Designing a minibinder against a Nocardia protein

The starting design is a 71-residue minibinder that lies across the beta strands of an alanine, arginine and proline rich protein from Nocardia. All structures and outcomes here are computed predictions, not measurements, and real binding may differ.

Target sequence: MRRACSSRADTDDHRRAREFAWQMVRIVLEVVDGRRPVAQLAARADPVVVAVVRTLRAADSAPGRSLGAGVPSRLRVMMVDGRAAEFCATYTRGDQTFAMAGRLVRDRRSGWRVQVLRLL

Starting binder: SSDSAKGNRKFKNVEEIKEEVRKFIKQNGKLLAKSFVKFLKKKGYDYPDRFLLGIMALVAEEEGIEVYEDN

Backbone model:
């Protein structure tokens, strides 16, 4: 039974942002590790984010890269408003844990994209 | 090339963040969110506040540490 449209829309926005964030964490790690084409990130990220990832990949300089593949482990998403969210995630390489964080924005026409990304 | 500019310190991994959390708790008795971020900033860690708060929250959850909001 429906209670209020705005309440459902807020819940849907959070769920969609979290689903997108989880996908993007996996995609970023795969791209940085050379397991996925940069183009698949570029379709869903601002140019500054793509440039960061492209640089890390080209120089093979992602944090802890020599320890193995990056595997996502935890994710938190906090809505800023209906069109923006921030996320923080951890991932493992070998027996060490690393982090990334960023900002997601929603465009009514093109959906969610990554606006800011920083890796540890 | 080495970085001599202040405020440009980077964490090697989350274990280093965990060490800073433990040090902070030893000095302050508990994990105070706003104060912890300031503590890291004073040490020269150049990350946005929201990034540091988010990673602190994830670390605390993993370690079973309660986080307190500062006045």
């Amino acid at each position: 039974m429906r209670r209020a449209c705005s309440s459902r829309a807020d819940t849907d926005d959070h769920r969609r942002a979290r689903e997108f964030a989880w996908q993007m964490v996996r995609i970023v790690l795969e791209v940085v590790d050379g397991r996925r084409p940069v183009a698949q990130l570029a379709a869903r990220a601002d140019p500054v984010v793509v440039a960061v990832v492209r640089t890390l990949r080209a120089a093979d300089s992602a944090p802890g890269r020599s320890l193995g593949a990056g595997v996502p482990s935890r994710l938190r998403v906090m809505m800023v408003d209906g069109r923006a969210a921030e996320f923080c995630a951890t991932y493992t390489r070998g027996d060490q844990t690393f982090a990334m964080a960023g900002r997601l924005v929603r465009d009514r026409r093109s959906g969610w994209r990554v606006q800011v990304l920083r890796l540890l | 090339s080495s970085d001599s500019a202040k405020g440009n310190r980077k964490f090697k991994n989350v274990e280093e963040i965990k060490e800073e959390v433990r040090k902070f708790i030893k000095q302050n008795g508990k994990l105070l969110a706003k104060s912890f971020v300031k503590f890291l900033k004073k040490k020269g860690y150049d990350y946005p506040d929201r990034f540091l708060l988010g990673i602190m929250a994830l670390v605390a959850e993993e370690e079973g540490i309660e986080v307190y909001e500062d006045n």

From the binder's first helix, V14 forms a backbone hydrogen bond with target T97 and rests against T97, F98 and A99. In its third helix, F51, I55 and L58 cover the target's small side chains C88, A89, A99 and A101, while binder R50 and E61 form salt bridges with target E86 and R74. This design is the first template for mutations.

What happens with F11I/F51Y? The predicted effect is positive, and this design becomes the template. Binder F51 touches only target A101, whereas tyrosine also reaches R118 and L120, its hydroxyl perhaps suiting the polar surroundings. Binder position 11 only grazes the target either way. Binder E15 gains a hydrogen bond to target T97, while binder D46 loses one to target R118. Neither mutation can take the credit alone.

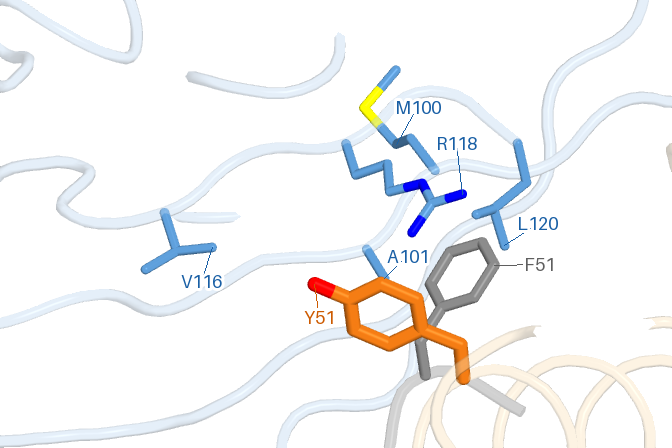
F51Y near target A101, R118 and L120, with the old side chain gray, the new one orange and the target's residues blue. The close-ups each come from a single predicted structure, whose polar contacts are dashed; a bond that most other predictions lack is treated as absent in the text.

How does the bulky mutation V14W fare? Computed binding goes down sharply. Tryptophan keeps the backbone bond to target T97 but trades contact with F98 for T90, and the binder's neighboring N13 loses its hold on target Q96 and F98. The large ring probably pushes this segment out of place.

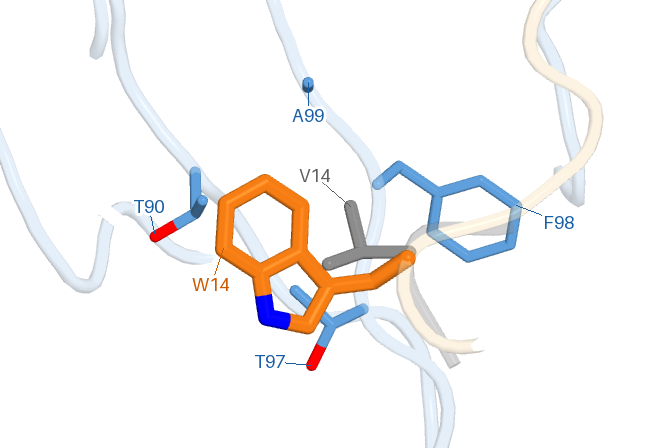
V14W beside target T90, T97, F98 and A99.

What about two adjacent aromatics, V14F/E15Y? The predicted effect is strongly negative. Phenylalanine lacks valine's backbone bond to target T97, and tyrosine only brushes Q96 and T97, giving up glutamate's hydrogen bonds to the latter. Either mutation could be responsible.

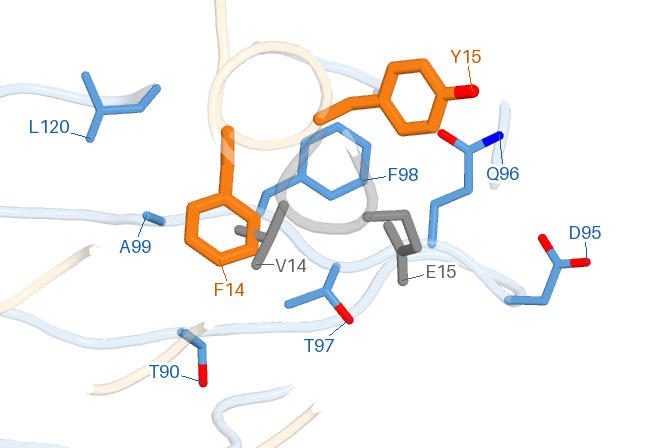
V14F/E15Y along target Q96, T97 and F98.

Where does V14L/Y51R/A57M/E62D take the template? Computed binding goes far down, and the binder can no longer be placed reliably. Arginine at binder position 51 might be repelled by target R118, but there are no dependable contacts to separate the four mutations.

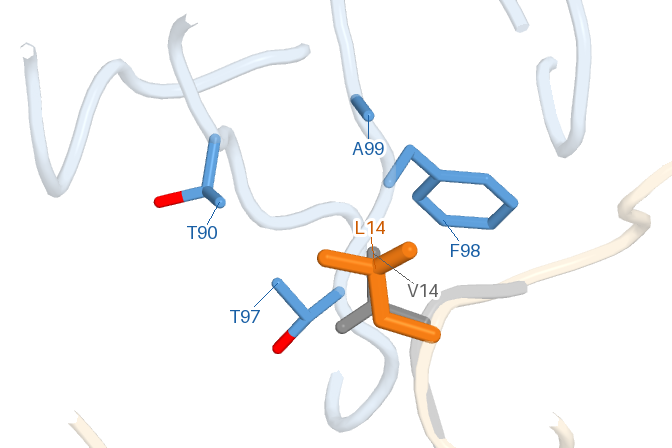
V14L near target T90, T97, F98 and A99.

And V14A/E15K/Y47G/E62R? Here too the predicted effect is strongly negative, with no trustworthy arrangement of the complex. These mutations shrink two packing side chains and reverse two charges, including binder E62, which lies against target R74 in the template. Lost packing and repulsion are both plausible causes.

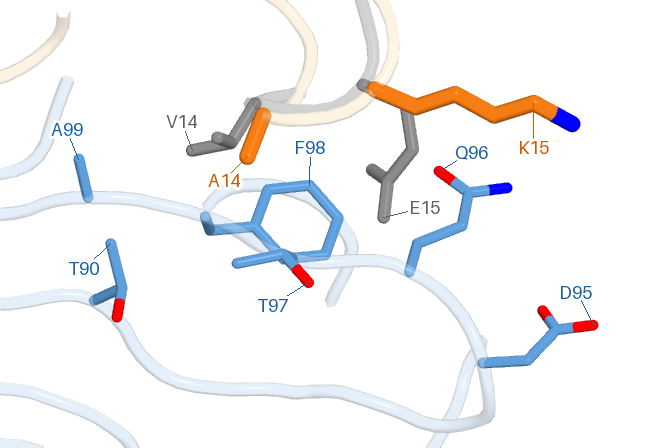
V14A/E15K laid onto the template's pose, near target Q96, T97 and F98.

What comes of adding hydrophobic side chains with K12F/E15I? Computed binding goes down steeply. Lysine scarcely meets target F98, while phenylalanine settles against A99 and L120. Isoleucine, however, loses glutamate's hydrogen bonds to target T97, and binder N13 and Y51 both lose packing. The new contacts apparently cannot compensate.

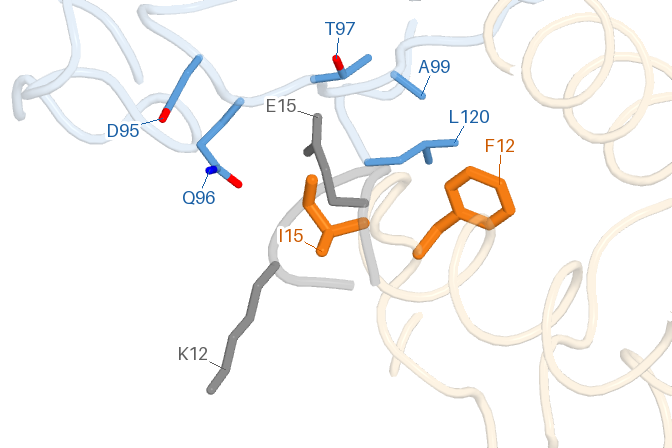
K12F/E15I with target Q96, T97, A99 and L120.

Does removing a ring with Y51V matter? The predicted effect is about neutral, and the template stays. Valine keeps contact with target A101 but gives up R118 and L120, suggesting that tyrosine's extra reach contributes little.

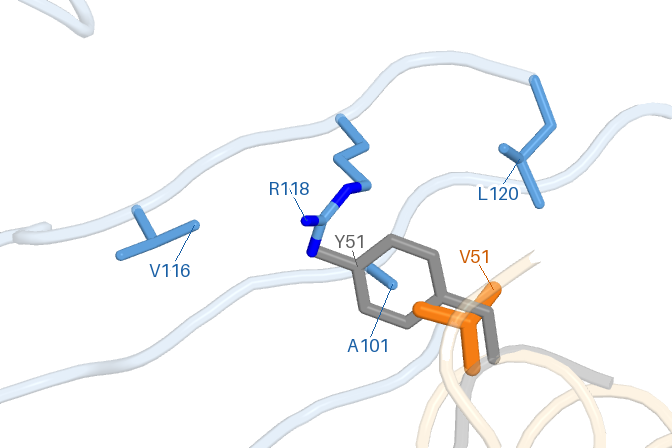
Y51V near target A101, R118 and L120.

What does the shorter polar side chain of E15S do? Computed binding goes down. Serine only skims target Q96 and T97, without glutamate's hydrogen bonds. The binder shifts, and its N13 and V14 lose their hydrogen bonds too, so in this template glutamate seems to help position the whole segment.

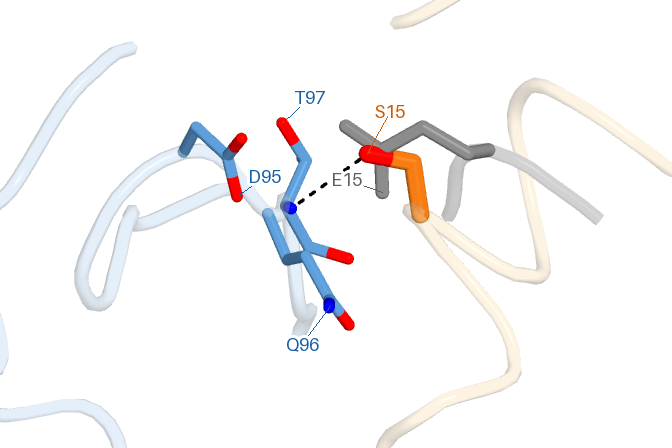
E15S beside target D95, Q96 and T97.

How does an added negative charge, A57D, play out? Computed binding is essentially unchanged, and the mutation is not kept. Alanine simply rests on target R76, whereas aspartate forms salt bridges with both R76 and R3, and the binder's tail picks up contacts with target R2 and R3. These gains leave the flat result unexplained, though exposed salt bridges often add little.

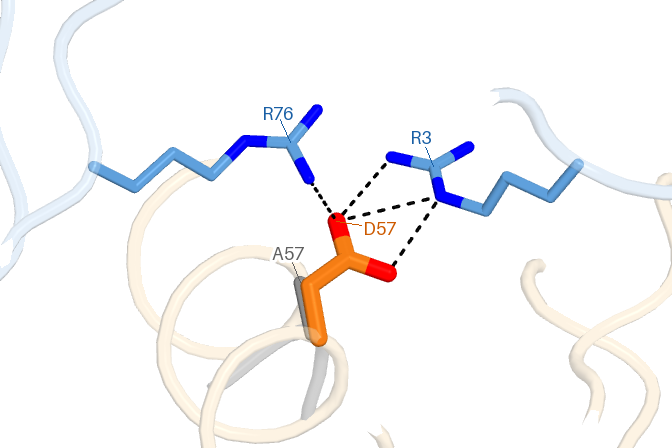
A57D with target R3 and R76.

What of isoleucine in place of tyrosine, Y51I? The predicted effect is again neutral, leaving the template as it is. Isoleucine retains target A101 and R118 and loses L120. Like valine, it suggests that this position can do without a ring.

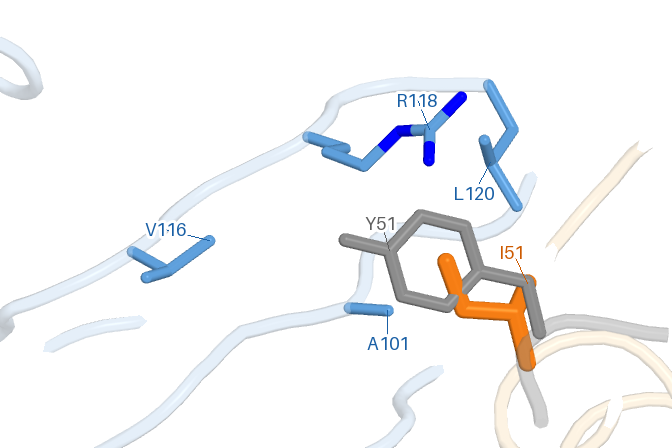
Y51I near target A101, R118 and L120.

What follows from E15M/Y47H/A57L/L58P? The predicted effect is heavily negative, and the binder's placement becomes uncertain. In the template, binder L58 spans target R74 to R76 and C88 to T90. Proline would probably sacrifice that packing and distort the helix, though the other mutations may share the blame.

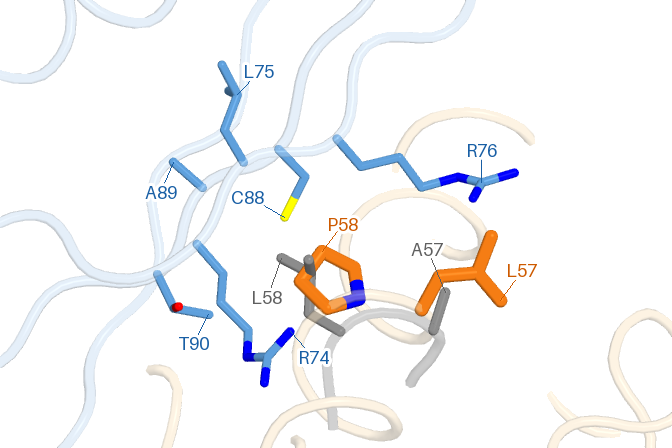
A57L/L58P near target R74, R76, C88 and T90.

What if only the branching of a side chain changes, as in I55L? Computed binding goes up, and this design is the new template. Isoleucine presses on target A99 and L120, while leucine lightly touches those two, C88 and T90. The contacts do not clearly explain the gain, but leucine's greater preference for helices may contribute.

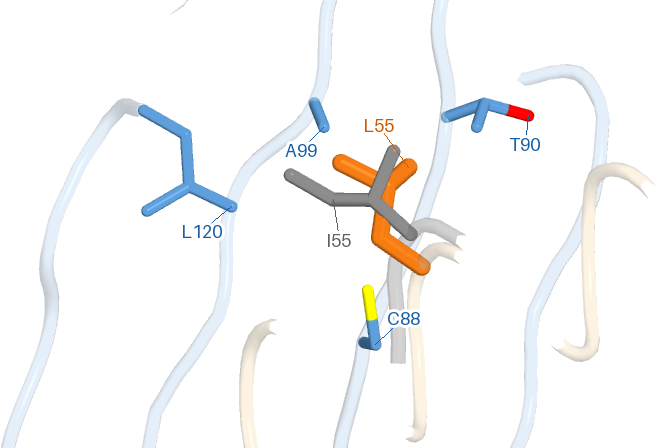
I55L among target C88, T90, A99 and L120.

How do two alanines, Y51A/G54A, perform? Computed binding goes down by a wide margin. Binder position 51 loses target R118 and hardly reaches A101, while the new methyl group at binder position 54 meets target C88. Farther away, binder E15 loses contacts with target Q96 and T97. The losses seem to outweigh the added packing here.

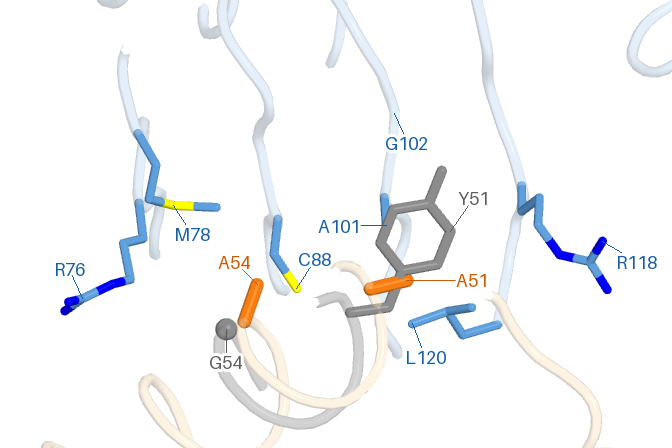
Y51A/G54A near target C88, A101 and R118.

What is the result of E15K/Y51F/A57Y/E62D? The predicted effect is large and negative. Phenylalanine covers target C88, A101 and L120, tyrosine takes alanine's place against R76, and aspartate gains a salt bridge with R74. Lysine, however, keeps none of glutamate's contacts with target Q96 and T97, making E15K a plausible but unproven cause.

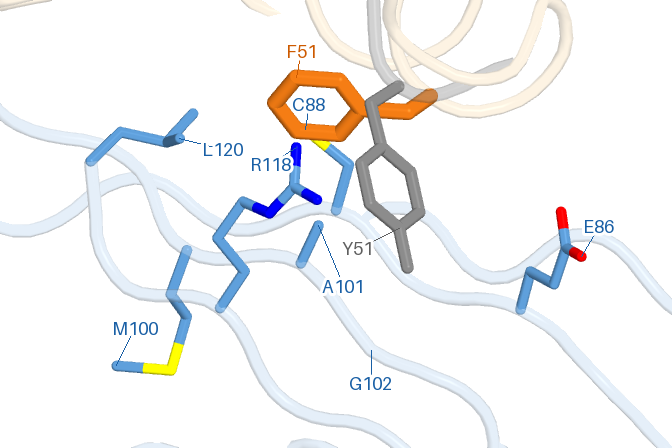
Y51F near target C88, A101 and L120.

What happens when the two alanines come with two phenylalanines, in I11F/I17F/Y51A/G54A? The predicted effect is positive, and all four mutations enter the template. The alanines sit lightly near target A101, and neither phenylalanine touches the target consistently. Binder D46 and P48 engage target R118, and binder V14 gains target A99, although binder E15 loses its hydrogen bonds. The alanines alone do badly on the same template, so one or both phenylalanines make the difference, perhaps by changing how the binder packs internally.

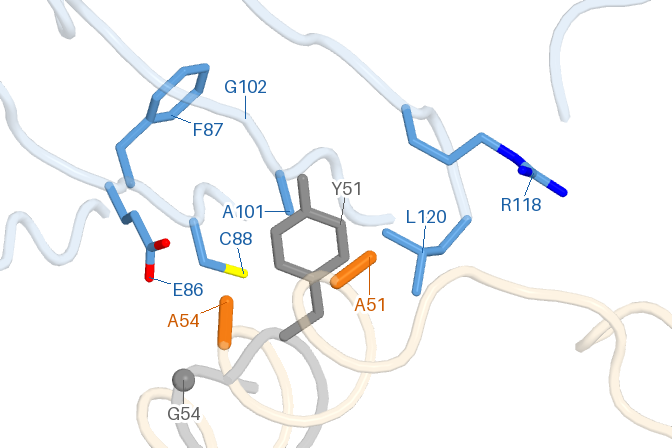
Y51A/G54A with target F87, C88, A101 and L120.

How does this template respond to K10Q/V14F? Computed binding goes down markedly. Glutamine removes a positive charge near target R118, but phenylalanine, despite touching more of the target, loses valine's backbone bond to T97. The binder shifts and its N13 lets go of target Q96 and F98, which again points to crowding at binder position 14.

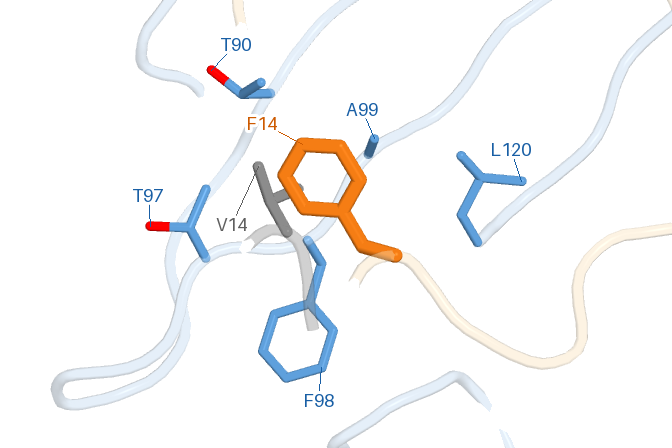
V14F near target T90, T97, F98, A99 and L120.

And a single extra carbon, V14I? The predicted effect is strongly negative. Isoleucine preserves the backbone bond and packing with target T97 but loses F98 and A99. The hydrogen bond alone is apparently not enough, and the side chain must also fit closely.

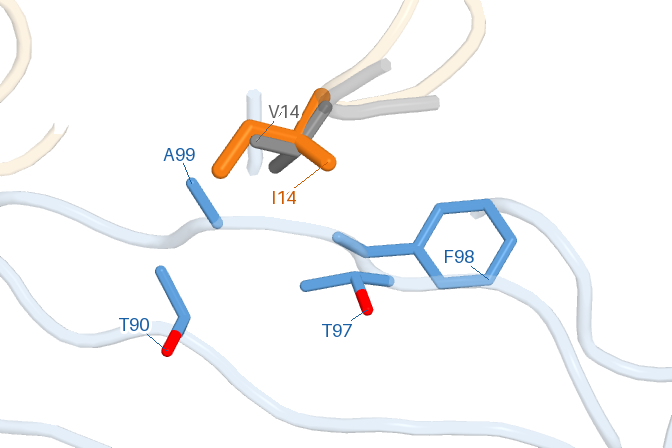
V14I beside target T90, T97, F98 and A99.

The best design overall is therefore the template made by I11F/I17F/Y51A/G54A. With binder position 11 back to phenylalanine, it differs from the start by I17F/F51A/G54A/I55L. Its computed binding is far better than the start's, and its interface is predicted with confidence.

Final binder: SSDSAKGNRKFKNVEEFKEEVRKFIKQNGKLLAKSFVKFLKKKGYDYPDRALLALMALVAEEEGIEVYEDN

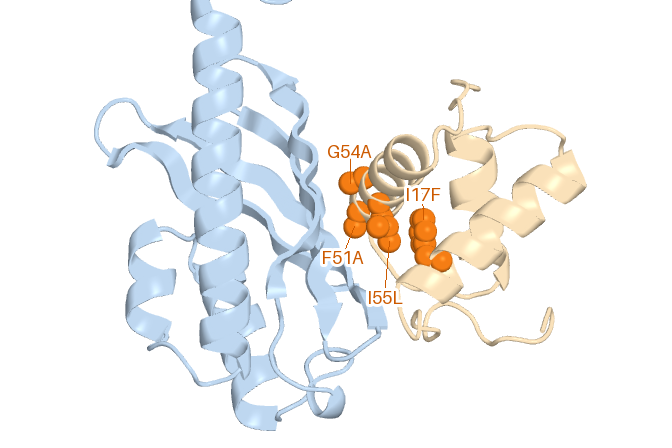
The final complex, with the target pale blue, the binder pale orange and the side chains that differ from the start as orange spheres.

What, then, does this target want? The predictions favor valine at binder position 14, bonded through its backbone to target T97 and fitted against F98 and A99, with binder N13 holding target Q96. They favor glutamate at binder position 15, even though the best design lacks its hydrogen bonds. Over the small side chains around target C88, they favor leucines at binder positions 55 and 58. Binder position 51 accepts several uncharged side chains, but alanines at 51 and 54 are favored only alongside the phenylalanines at 11 and 17. Around this center, the binder's loop from D46 to P48 meets target R118 and L120, binder R50 pairs with target E86, and binder E61 and E62 face target R76 and R74.

The predictions argue against enlarging binder V14 even slightly or shortening E15, and less directly against proline at binder position 58 or positive charges facing the target's arginines. Extra salt bridges from binder position 57 bring no computed gain, so a close fit along the strands appears to matter more than added contacts.